# Mutations in a minibinder against a luciferase-like domain-containing protein

The target was a luciferase-like domain-containing protein from Saccharothrix.

Target sequence: MSTFKLGFHLRGDPDPRKLLDVFAAAGRLGFDGGWIGTHLSSPLVFLGAAAVRAPGLRLGAVAATFAHPLRLAEDAAVLDAFSGGLLELGVDEPAAVRAALRGESRLPAAPALADRIWRRAADTGDAARVGRDGDGLLTAERRIALAYAEAARRPRFAVPEPGLVDLLNAQSWFLPEITLVDVDAAVEELSRLATVIAPALGWRR

Starting minibinder sequence: MKLTLEAREIYILSQQLIKYGVSEEETLDMSLEELRELVEELKKSGEIKEFYVNTKGFYKKAKEYLEKRRKR

Predicted starting complex, target first:
């Protein structure tokens, strides 16, 4: 009975084939999901490949940025459908993307995905706004997490540190950072996470 | 200031061993591999079952433990 989801925030070497090997290993190790960091300019393209390489693994983008929100919304909706509803969509300026996903544009709607938007927050005021908007919060700071929780009806956290795990619920993530240098080393870190660290924090799989 | 995954693992394994009777002093002298091996040995013997680390003040407590370890 997990009280939260176990994932990882993958950074470092941007070689997509190495990144895919790490995601595939995480699937075999029983992770709930993998999240790709901002070091990739096209995270949704990468996650499309990850959906094939690690079927059943939830797929996160920490912050899918840019330029054309309706294009992002369409790509995210297609990826979410392709993965079987497993996308977690980080986007720091979500208004146009959310509207499109909810059917307030000419694009096909994906309203369930609009409920899986995640944001970062620079300060407590921004955190409160994330909470009022009903989005999930990615944060490493308890002060920001608490401001978000005061404003959120149904808080969802993604936190990288064991000291914040007391905040998590079943819709929340323990999401430690993994910096890819070598694939075998990264897989060993995932193994440590799944077999030692996360179970000691109350995660079960 | 973040702890590496290795440092987190060392702290967690040590706290697991301490809970099940190993002295803190003994854990400070053990390598990561020795910590892993002893935990596995005790799990196989049935002496360790479930362990949950205290997350309150985790960073501060882990940092203090790791500093004691470094000074040895």
């Amino acid at each position: 009975m997990s009280t939260f989801k176990l994932g990882f925030h993958l950074r470092g070497d941007p070689d997509p084939r190495k990144l895919l090997d790490v995601f595939a290993a995480a699937g075999r190790l029983g992770f709930d999901g993998g999240w790709i960091g901002t070091h990739l300019s096209s995270p949704l393209v990468f996650l499309g490949a990850a959906a094939v390489r690690a079927p059943g693994l939830r797929l996160g983008a920490v912050a899918a940025t840019f330029a054309h929100p309706l294009r992002l919304a369409e790509d995210a909706a297609v990826l979410d459908a392709f993965s079987g509803g497993l996308l977690e969509l980080g986007v720091d300026e979500p208004a146009a993307v959310r509207a499109a996903l909810r059917g307030e544009s000419r694009l096909p709607a994906a309203p369930a995905l609009a409920d899986r938007i995640w944001r970062r927050a620079a300060d407590t005021g921004d955190a409160a706004r994330v909470g009022r908007d009903g989005d999930g919060l990615l944060t490493a700071e308890r002060r920001i997490a608490l401001a978000y929780a005061e404003a959120a009806r149904r808080p969802r956290f993604a936190v990288p540190e064991p000291g914040l795990v007391d905040l998590l619920n079943a819709q929340s993530w323990f999401l430690p950072e993994i910096t890819l240098v070598d694939v075998d080393a990264a897989v060993e870190e995932l193994s440590r996470l799944a077999t030692v660290i996360a179970p000691a924090l109350g995660w079960r799989r | 200031m973040k702890l590496t995954l290795e440092a987190r693992e060392i702290y967690i394994l040590s706290q697991q061993l301490i809970k099940y009777g190993v002295s803190e002093e003994e854990t400070l002298d053990m390598s990561l591999e020795e910590l892993r091996e002893l935990v596995e040995e005790l799990k196989k013997s049935g002496e360790i079952k479930e362990f949950y680390v205290n997350t309150k003040g985790f960073y501060k407590k882990a940092k203090e433990y790791l500093e004691k370890r470094r000074k040895r």

All structures and binding outcomes here were computed, not measured.

## Mutant 1: Glu50Leu

Glu50, in a binder loop, formed a salt bridge with the target's Arg204. Evaluated against the target, Glu50Leu gave a large loss in predicted affinity relative to the starting design, which served as the baseline. The mutant could not be placed reliably. Leucine cannot pair with arginine, though putting a hydrophobic group at a polar site may have mattered as much as losing the bridge.

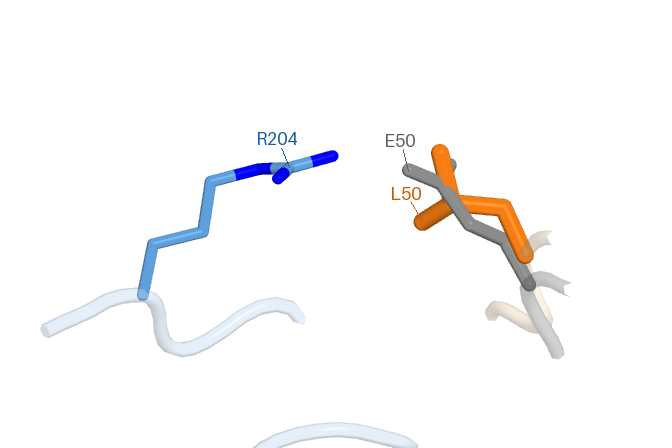
Glu50Leu near the target's Arg204, with the old side chain gray, the new one orange and target residues blue. Throughout, dashed lines are the polar contacts of just the one model drawn; the text counts only contacts that most of the models share.

## Mutant 2: Phe58Leu

Phe58, in the binder's fourth helix, rested against the target's Pro162. Against the baseline, Phe58Leu was predicted to lose on binding by a wide margin, and no dependable complex emerged. Aromatic rings stack well on proline, and the smaller, branched leucine probably covered that surface less well.

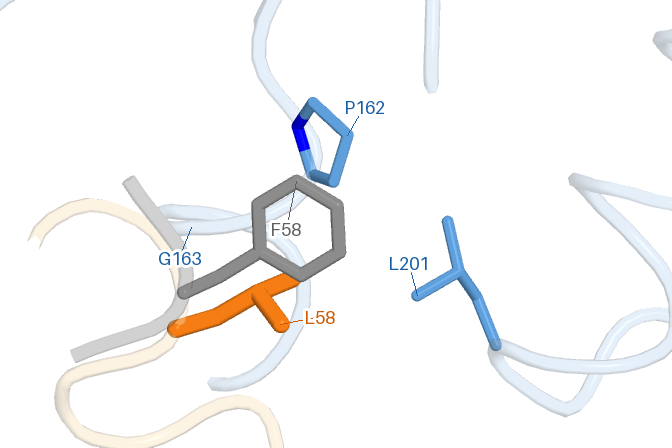
Phe58Leu with the target's Pro162, Gly163 and Leu201.

## Mutant 3: Leu5Gln

Leu5, in the binder's first helix, lay against the target's Glu189. For this binder, Leu5Gln severely hindered modelled binding, leaving its position on the target uncertain. Although the neighbor was a glutamate, a polar amide was apparently no substitute for nonpolar packing here.

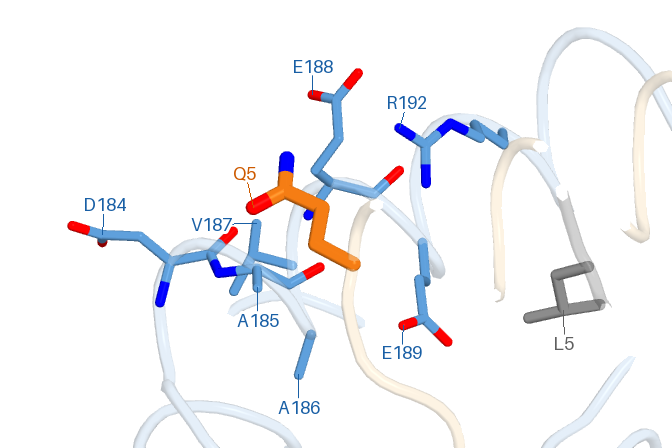
Leu5Gln overlaid on the earlier pose, with target residues including Glu188, Glu189 and Arg192.

## Mutant 4: Arg36Glu

Arg36, in the binder's third helix, formed a salt bridge with the target's Glu188 and lay against its Arg192 despite their like charges. Arg36Glu amounted to a major downgrade to predicted binding, with no trustworthy docking. The charge reversal might have suited Arg192, but it probably repelled Glu188 and gave up the reach of the longer side chain.

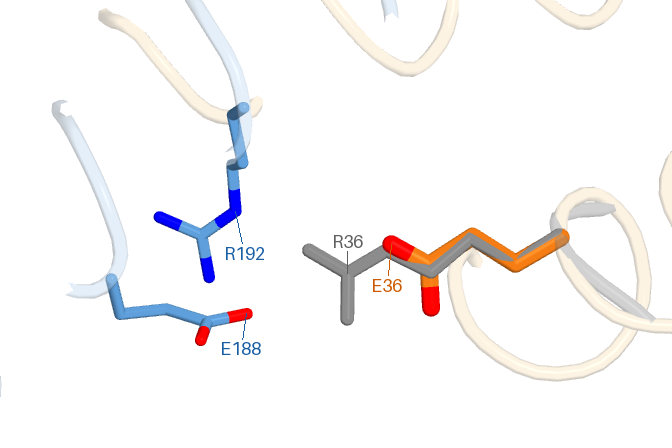
Arg36Glu overlaid on the earlier pose, with the target's Glu188 and Arg192.

## Mutant 5: Glu9Trp

Glu9, in the binder's first helix, touched the target's Arg192 and Val196 and formed a salt bridge with the arginine. With Glu9Trp introduced, the computed verdict for binding was severe impairment. The model found no convincing arrangement. Tryptophan can stack on arginine, but here that apparently could not replace the charge pair, and its bulk may have added to the cost.

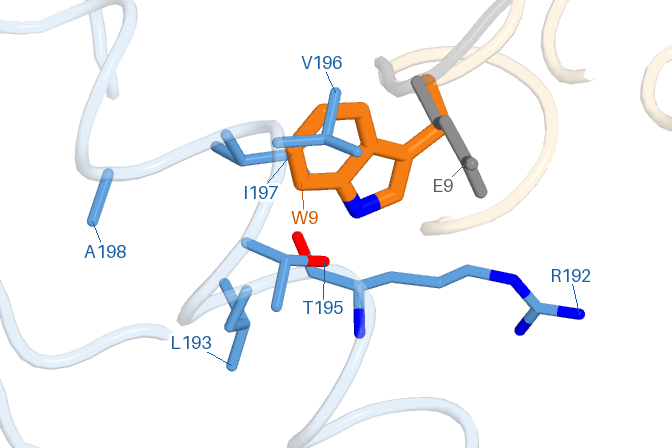
Glu9Trp overlaid on the earlier pose, with target residues including Arg192, Val196 and Ile197.

## Mutant 6: Ile12Leu, Phe51Leu, Val53Leu and Phe58Leu

Ile12, in the binder's first helix, touched the target's Ile197 and Ala200. The binder's loop residues Phe51 and Val53 also met Ala200, with Val53 adding a backbone-to-backbone hydrogen bond, while Phe58 covered the target's Pro162. The model suggested that changing all four to leucine greatly hindered recognition of the target, and it settled on no binding mode. Every site stayed hydrophobic, so shape may have mattered, but Phe58Leu had been very costly alone and the other mutations could not be judged.

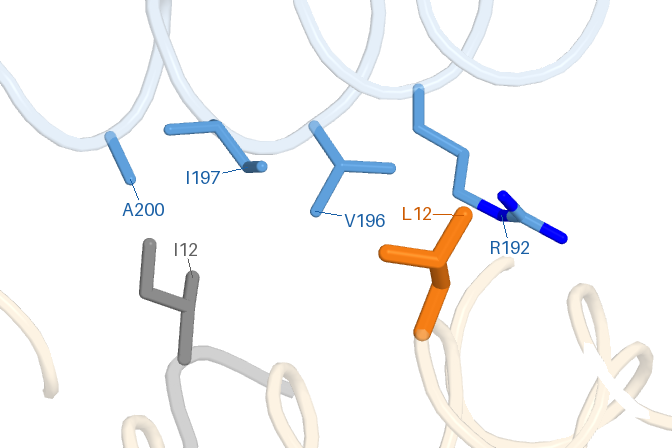
Ile12Leu overlaid on the earlier pose, with the target's Arg192, Val196, Ile197 and Ala200.

## Mutant 7: Phe51Lys, Tyr52Asp, Val53Phe and Thr55Lys

These mutations all fell in one binder loop. Phe51 and Val53 contacted the target's Ala200, Tyr52 lay on its Gly202, and Thr55 only grazed its Pro162, Gly163, Asp166 and Leu201. The set produced a steep drop in predicted affinity and no credible complex. Added charges and a bulky ring may have disturbed a loop that fitted closely against small target residues, although no single mutation could be blamed.

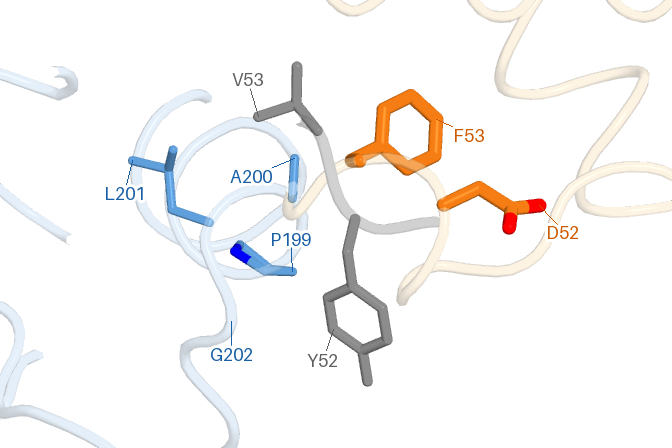
Val53Phe and Tyr52Asp with the target's Pro199, Ala200, Leu201 and Gly202.

## Mutant 8: Leu5Asp, Glu9Asn, Arg36Lys and Thr55Ser

The binder's Leu5 touched the target's Glu189, its Glu9 and Arg36 paired with the target's Arg192 and Glu188 respectively, and its Thr55 made only glancing contact. In the prediction, this mutant fell far behind the baseline on binding, and its placement was unresolved. Arg36Lys and Thr55Ser were conservative, whereas Leu5Asp put an acid beside an acid and Glu9Asn removed a charge pair. The latter two were plausible causes, but neither was isolated.

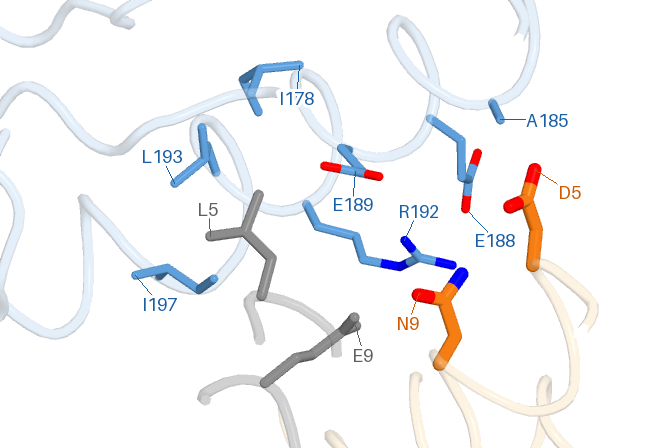
Leu5Asp and Glu9Asn overlaid on the earlier pose, with target residues including Glu189, Arg192, Leu193 and Ile197.

## Mutant 9: Arg36Thr

The binder's Arg36 reached both Glu188 and Arg192 on the target. Arg36Thr was expected to hinder binding badly, and the structure was too uncertain to assign contacts. Threonine removed the like-charge pairing without adding an acid, yet it fared poorly, as glutamate had. Arginine's length and positive charge therefore seemed worth the nearby repulsion.

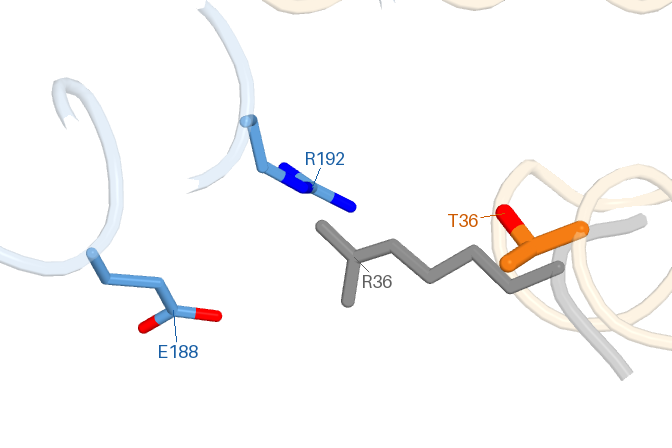
Arg36Thr with the target's Glu188 and Arg192.

## Mutant 10: Leu5Asp, Glu9Phe, Tyr52Asp and Thr55Glu

In the binder's first helix, Leu5 met the target's Glu189, and Glu9 met its Arg192 and Val196. In the binder's loop, Tyr52 covered the target's Gly202 and Thr55 brushed the area around its Asp166. Together the mutations were a large downgrade to computed binding and yielded no reliable pose. They removed a salt bridge and brought acids toward acidic target residues, either of which could have contributed.

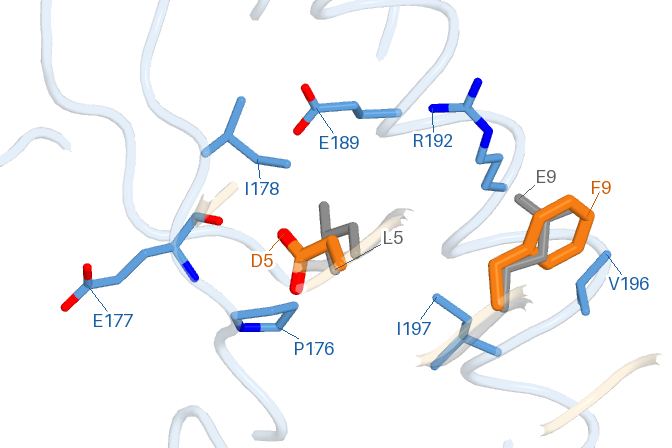
Glu9Phe and Leu5Asp overlaid on the earlier pose, with target residues including Glu177, Glu189, Arg192 and Val196.

## Mutant 11: Leu5Met

The binder's Leu5 had its one steady contact with the target's Glu189. When Leu5Met was introduced, the predicted verdict for binding was improvement, and this mutant became the baseline.

Met5 kept the Glu189 contact and also reached the target's Pro176, Leu193 and Ile197. A flexible, unbranched, nonpolar chain apparently entered a hydrophobic patch that leucine missed and that would not suit glutamine or aspartate. The salt bridge between the binder's Glu50 and the target's Arg204 disappeared, so that bridge alone was an incomplete explanation for the Glu50Leu result.

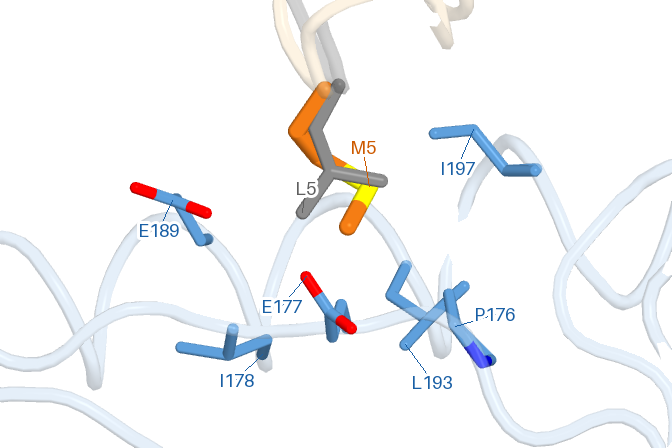
Leu5Met with target residues including Pro176, Glu189, Leu193 and Ile197.

## Mutant 12: Glu9Ser

In the Met5 baseline, the binder's Glu9 still lay against the target's Arg192 and formed a salt bridge with it. The model indicated that Glu9Ser sharply weakened recognition of the target, with no clear docking. Since both small serine and large tryptophan had fared poorly, the missing carboxylate was a likelier common cause than crowding.

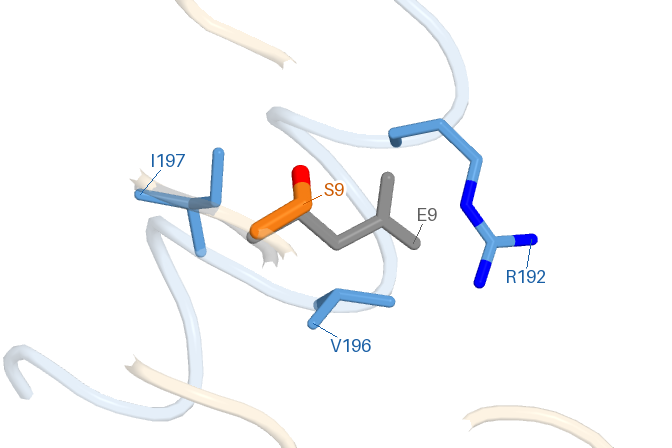
Glu9Ser overlaid on the earlier pose, with the target's Arg192, Val196 and Ile197.

## Mutant 13: Lys2Glu, Tyr52Asp, Val53Phe and Phe58Asn

Lys2, near the binder's N-terminus, formed a salt bridge with Glu177 in a target strand. The binder's Tyr52, Val53 and Phe58 sat on the target's Gly202, Ala200 and Pro162, respectively. This combination showed a large loss in computed affinity and could not be positioned with any certainty. Turning a charge pair into a repulsion and removing the ring from Pro162 were both possible reasons, inseparable from the changes at 52 and 53.

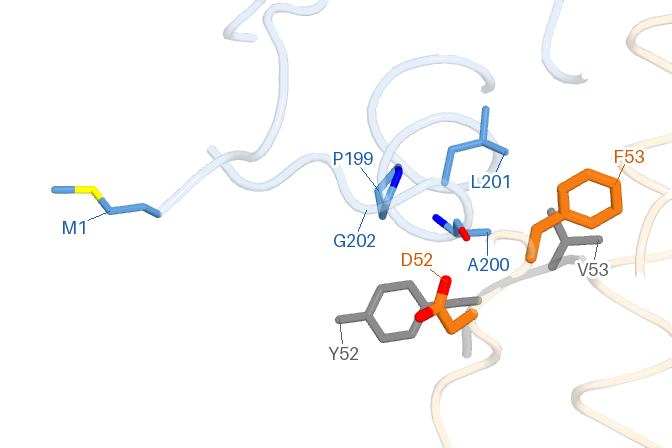
Val53Phe and Tyr52Asp with the target's Met1, Pro199, Ala200, Leu201 and Gly202.

## Mutant 14: Val53Ala

The binder's Val53 nestled against the target's Ala200, and their backbones shared a hydrogen bond. Against the baseline, Val53Ala was predicted to lose heavily on binding, and no well-defined complex formed. Alanine has the same backbone groups, so valine's side chain probably mattered, both for packing and because beta branching favors an extended backbone that could hold the bond in place.

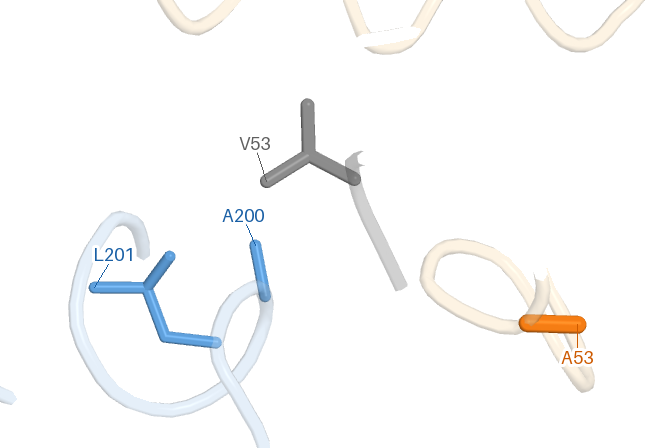
Val53Ala overlaid on the earlier pose, with the target's Ala200 and Leu201.

## Mutant 15: Tyr52Lys

The binder's Tyr52 lay over Gly202 in a target loop. For this binder, Tyr52Lys helped predicted binding, and it joined Met5 in the baseline.

Lys52 kept the Gly202 contact, and elsewhere the binder's Glu6 came to touch the target's Arg192. The ring was evidently dispensable, perhaps because lysine's long aliphatic stem could cover glycine in a way that short aspartate could not. No new salt bridge appeared, and the contacts did not clearly explain the gain.

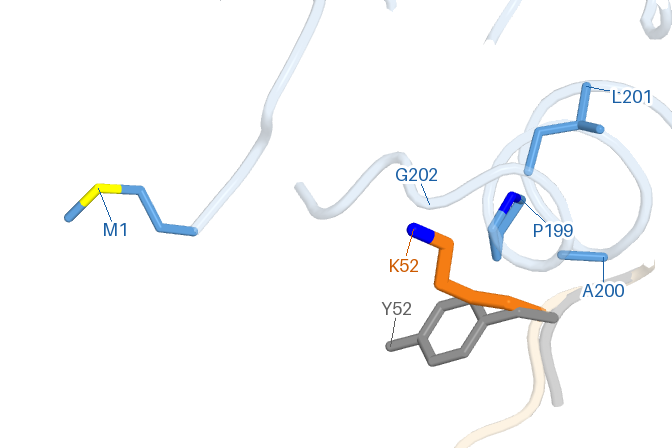
Tyr52Lys with the target's Met1, Pro199, Ala200, Leu201 and Gly202.

## Mutant 16: Ala7Glu, Thr55Pro, Tyr59Asp and Tyr65Phe

Ala7 in the binder's first helix and Tyr59 and Tyr65 in its fourth had no lasting target contacts. Its Thr55 only skimmed the target's Pro162, Gly163, Asp166 and Leu201. The set was an upgrade to modelled binding, and all four mutations entered the baseline.

Pro55 settled against the target's Val165, Asp166 and Leu201. Asp59 formed a hydrogen bond to the backbone of the target's Gly163, although it also approached the like-charged Glu161. Glu7 and Phe65 made no steady contact. Elsewhere, the binder's Lys2, Arg36 and Lys56 gained packing against the target's Glu161, Arg192 and Asp166, respectively. The binder's Met5, Glu6 and Glu9 lost theirs with the target's Pro176, Arg192 and Val196, in that order.

Proline may have stiffened the loop while supplying a nonpolar surface, and aspartate may have anchored the adjoining helix. The gain could be credited only to the whole set.

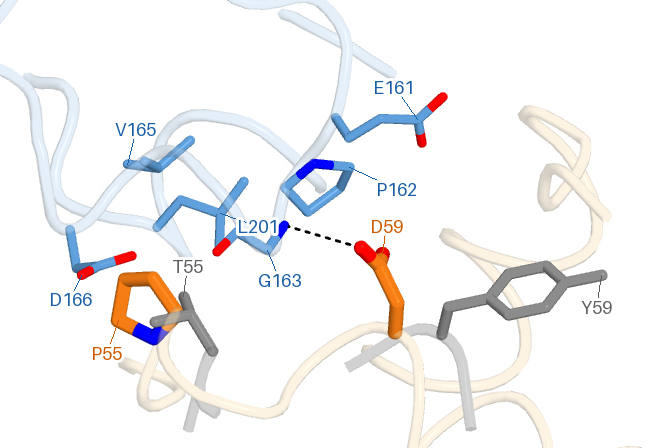
Thr55Pro and Tyr59Asp with the target's Glu161, Pro162, Gly163, Val165, Asp166 and Leu201.

## Mutant 17: Phe58Leu

In this baseline, the binder's Phe58 touched both Pro162 and Leu201 on the target. With Phe58Leu introduced, the computed verdict for binding was impairment, and the baseline was retained.

Leu58 held on to Pro162 but no longer reached Leu201. The binder also lost the Lys2 salt bridge to the target's Glu177, along with Arg36 packing on Arg192 and Pro55 packing on Asp166. In exchange, its Glu6 formed a salt bridge with the target's Arg192, and its Met5 and Glu9 regained the target's Pro176 and Val196. Leucine again seemed too small for the site. The penalty was milder than in the starting design, possibly because the accumulated mutations supported the interface.

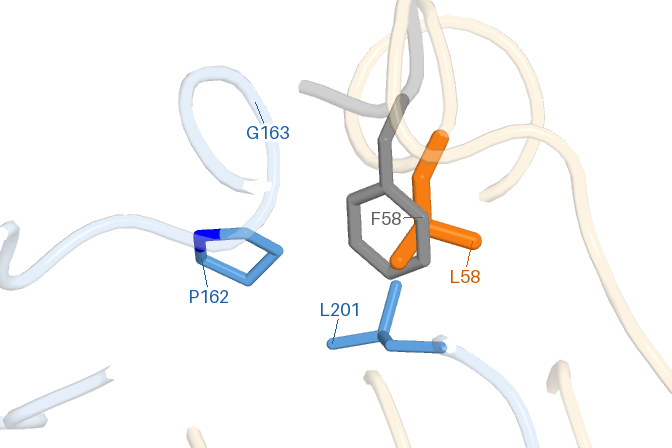
Phe58Leu with the target's Pro162, Gly163 and Leu201.

## The best design and what the predictions favored

Mutant 16 was the best design overall, carrying Leu5Met, Ala7Glu, Tyr52Lys, Thr55Pro, Tyr59Asp and Tyr65Phe. Its predicted binding was far better than that of the starting design, and its interface was modelled with confidence.

Final sequence: MKLTMEEREIYILSQQLIKYGVSEEETLDMSLEELRELVEELKKSGEIKEFKVNPKGFDKKAKEFLEKRRKR

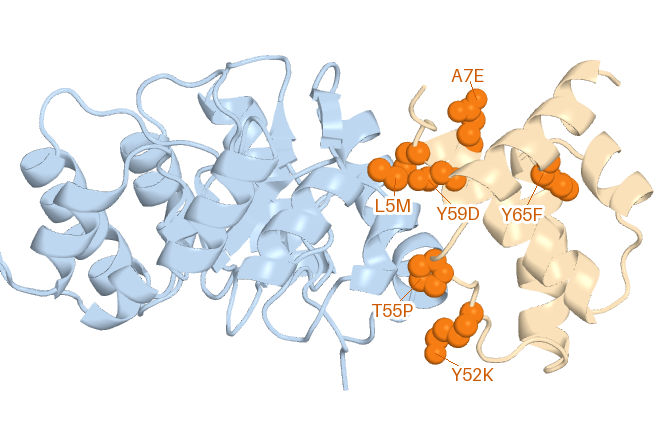
The final complex, with the target pale blue, the binder pale orange and side chains that differ from the start as orange spheres.

The predictions favored well-fitted nonpolar side chains along the target's helical surface from Leu193 to Leu201. On the binder, that meant flexible methionine at 5, valine at 53 with its backbone bond to the target's Ala200, and phenylalanine at 58 spanning the target's Pro162 and Leu201. The binder's Ile12 and Leu13 completed this surface, though neither was tested alone.

Among charged binder positions, the model preferred glutamate at 9 and arginine at 36, both beside the target's Arg192, even though Arg36 no longer paired with Glu188 in the final complex. Lysine was favored over tyrosine at 52. The binder's Lys2 and Arg8 retained salt bridges to the target's Glu177 and Glu161, while its Pro55 and Asp59 were supported only as part of a group.

The changes to avoid, according to the predictions, were a polar residue at binder position 5, loss of the acid at 9, shorter neutral or acidic residues at 36, leucine at 50, and smaller side chains at 53 or 58.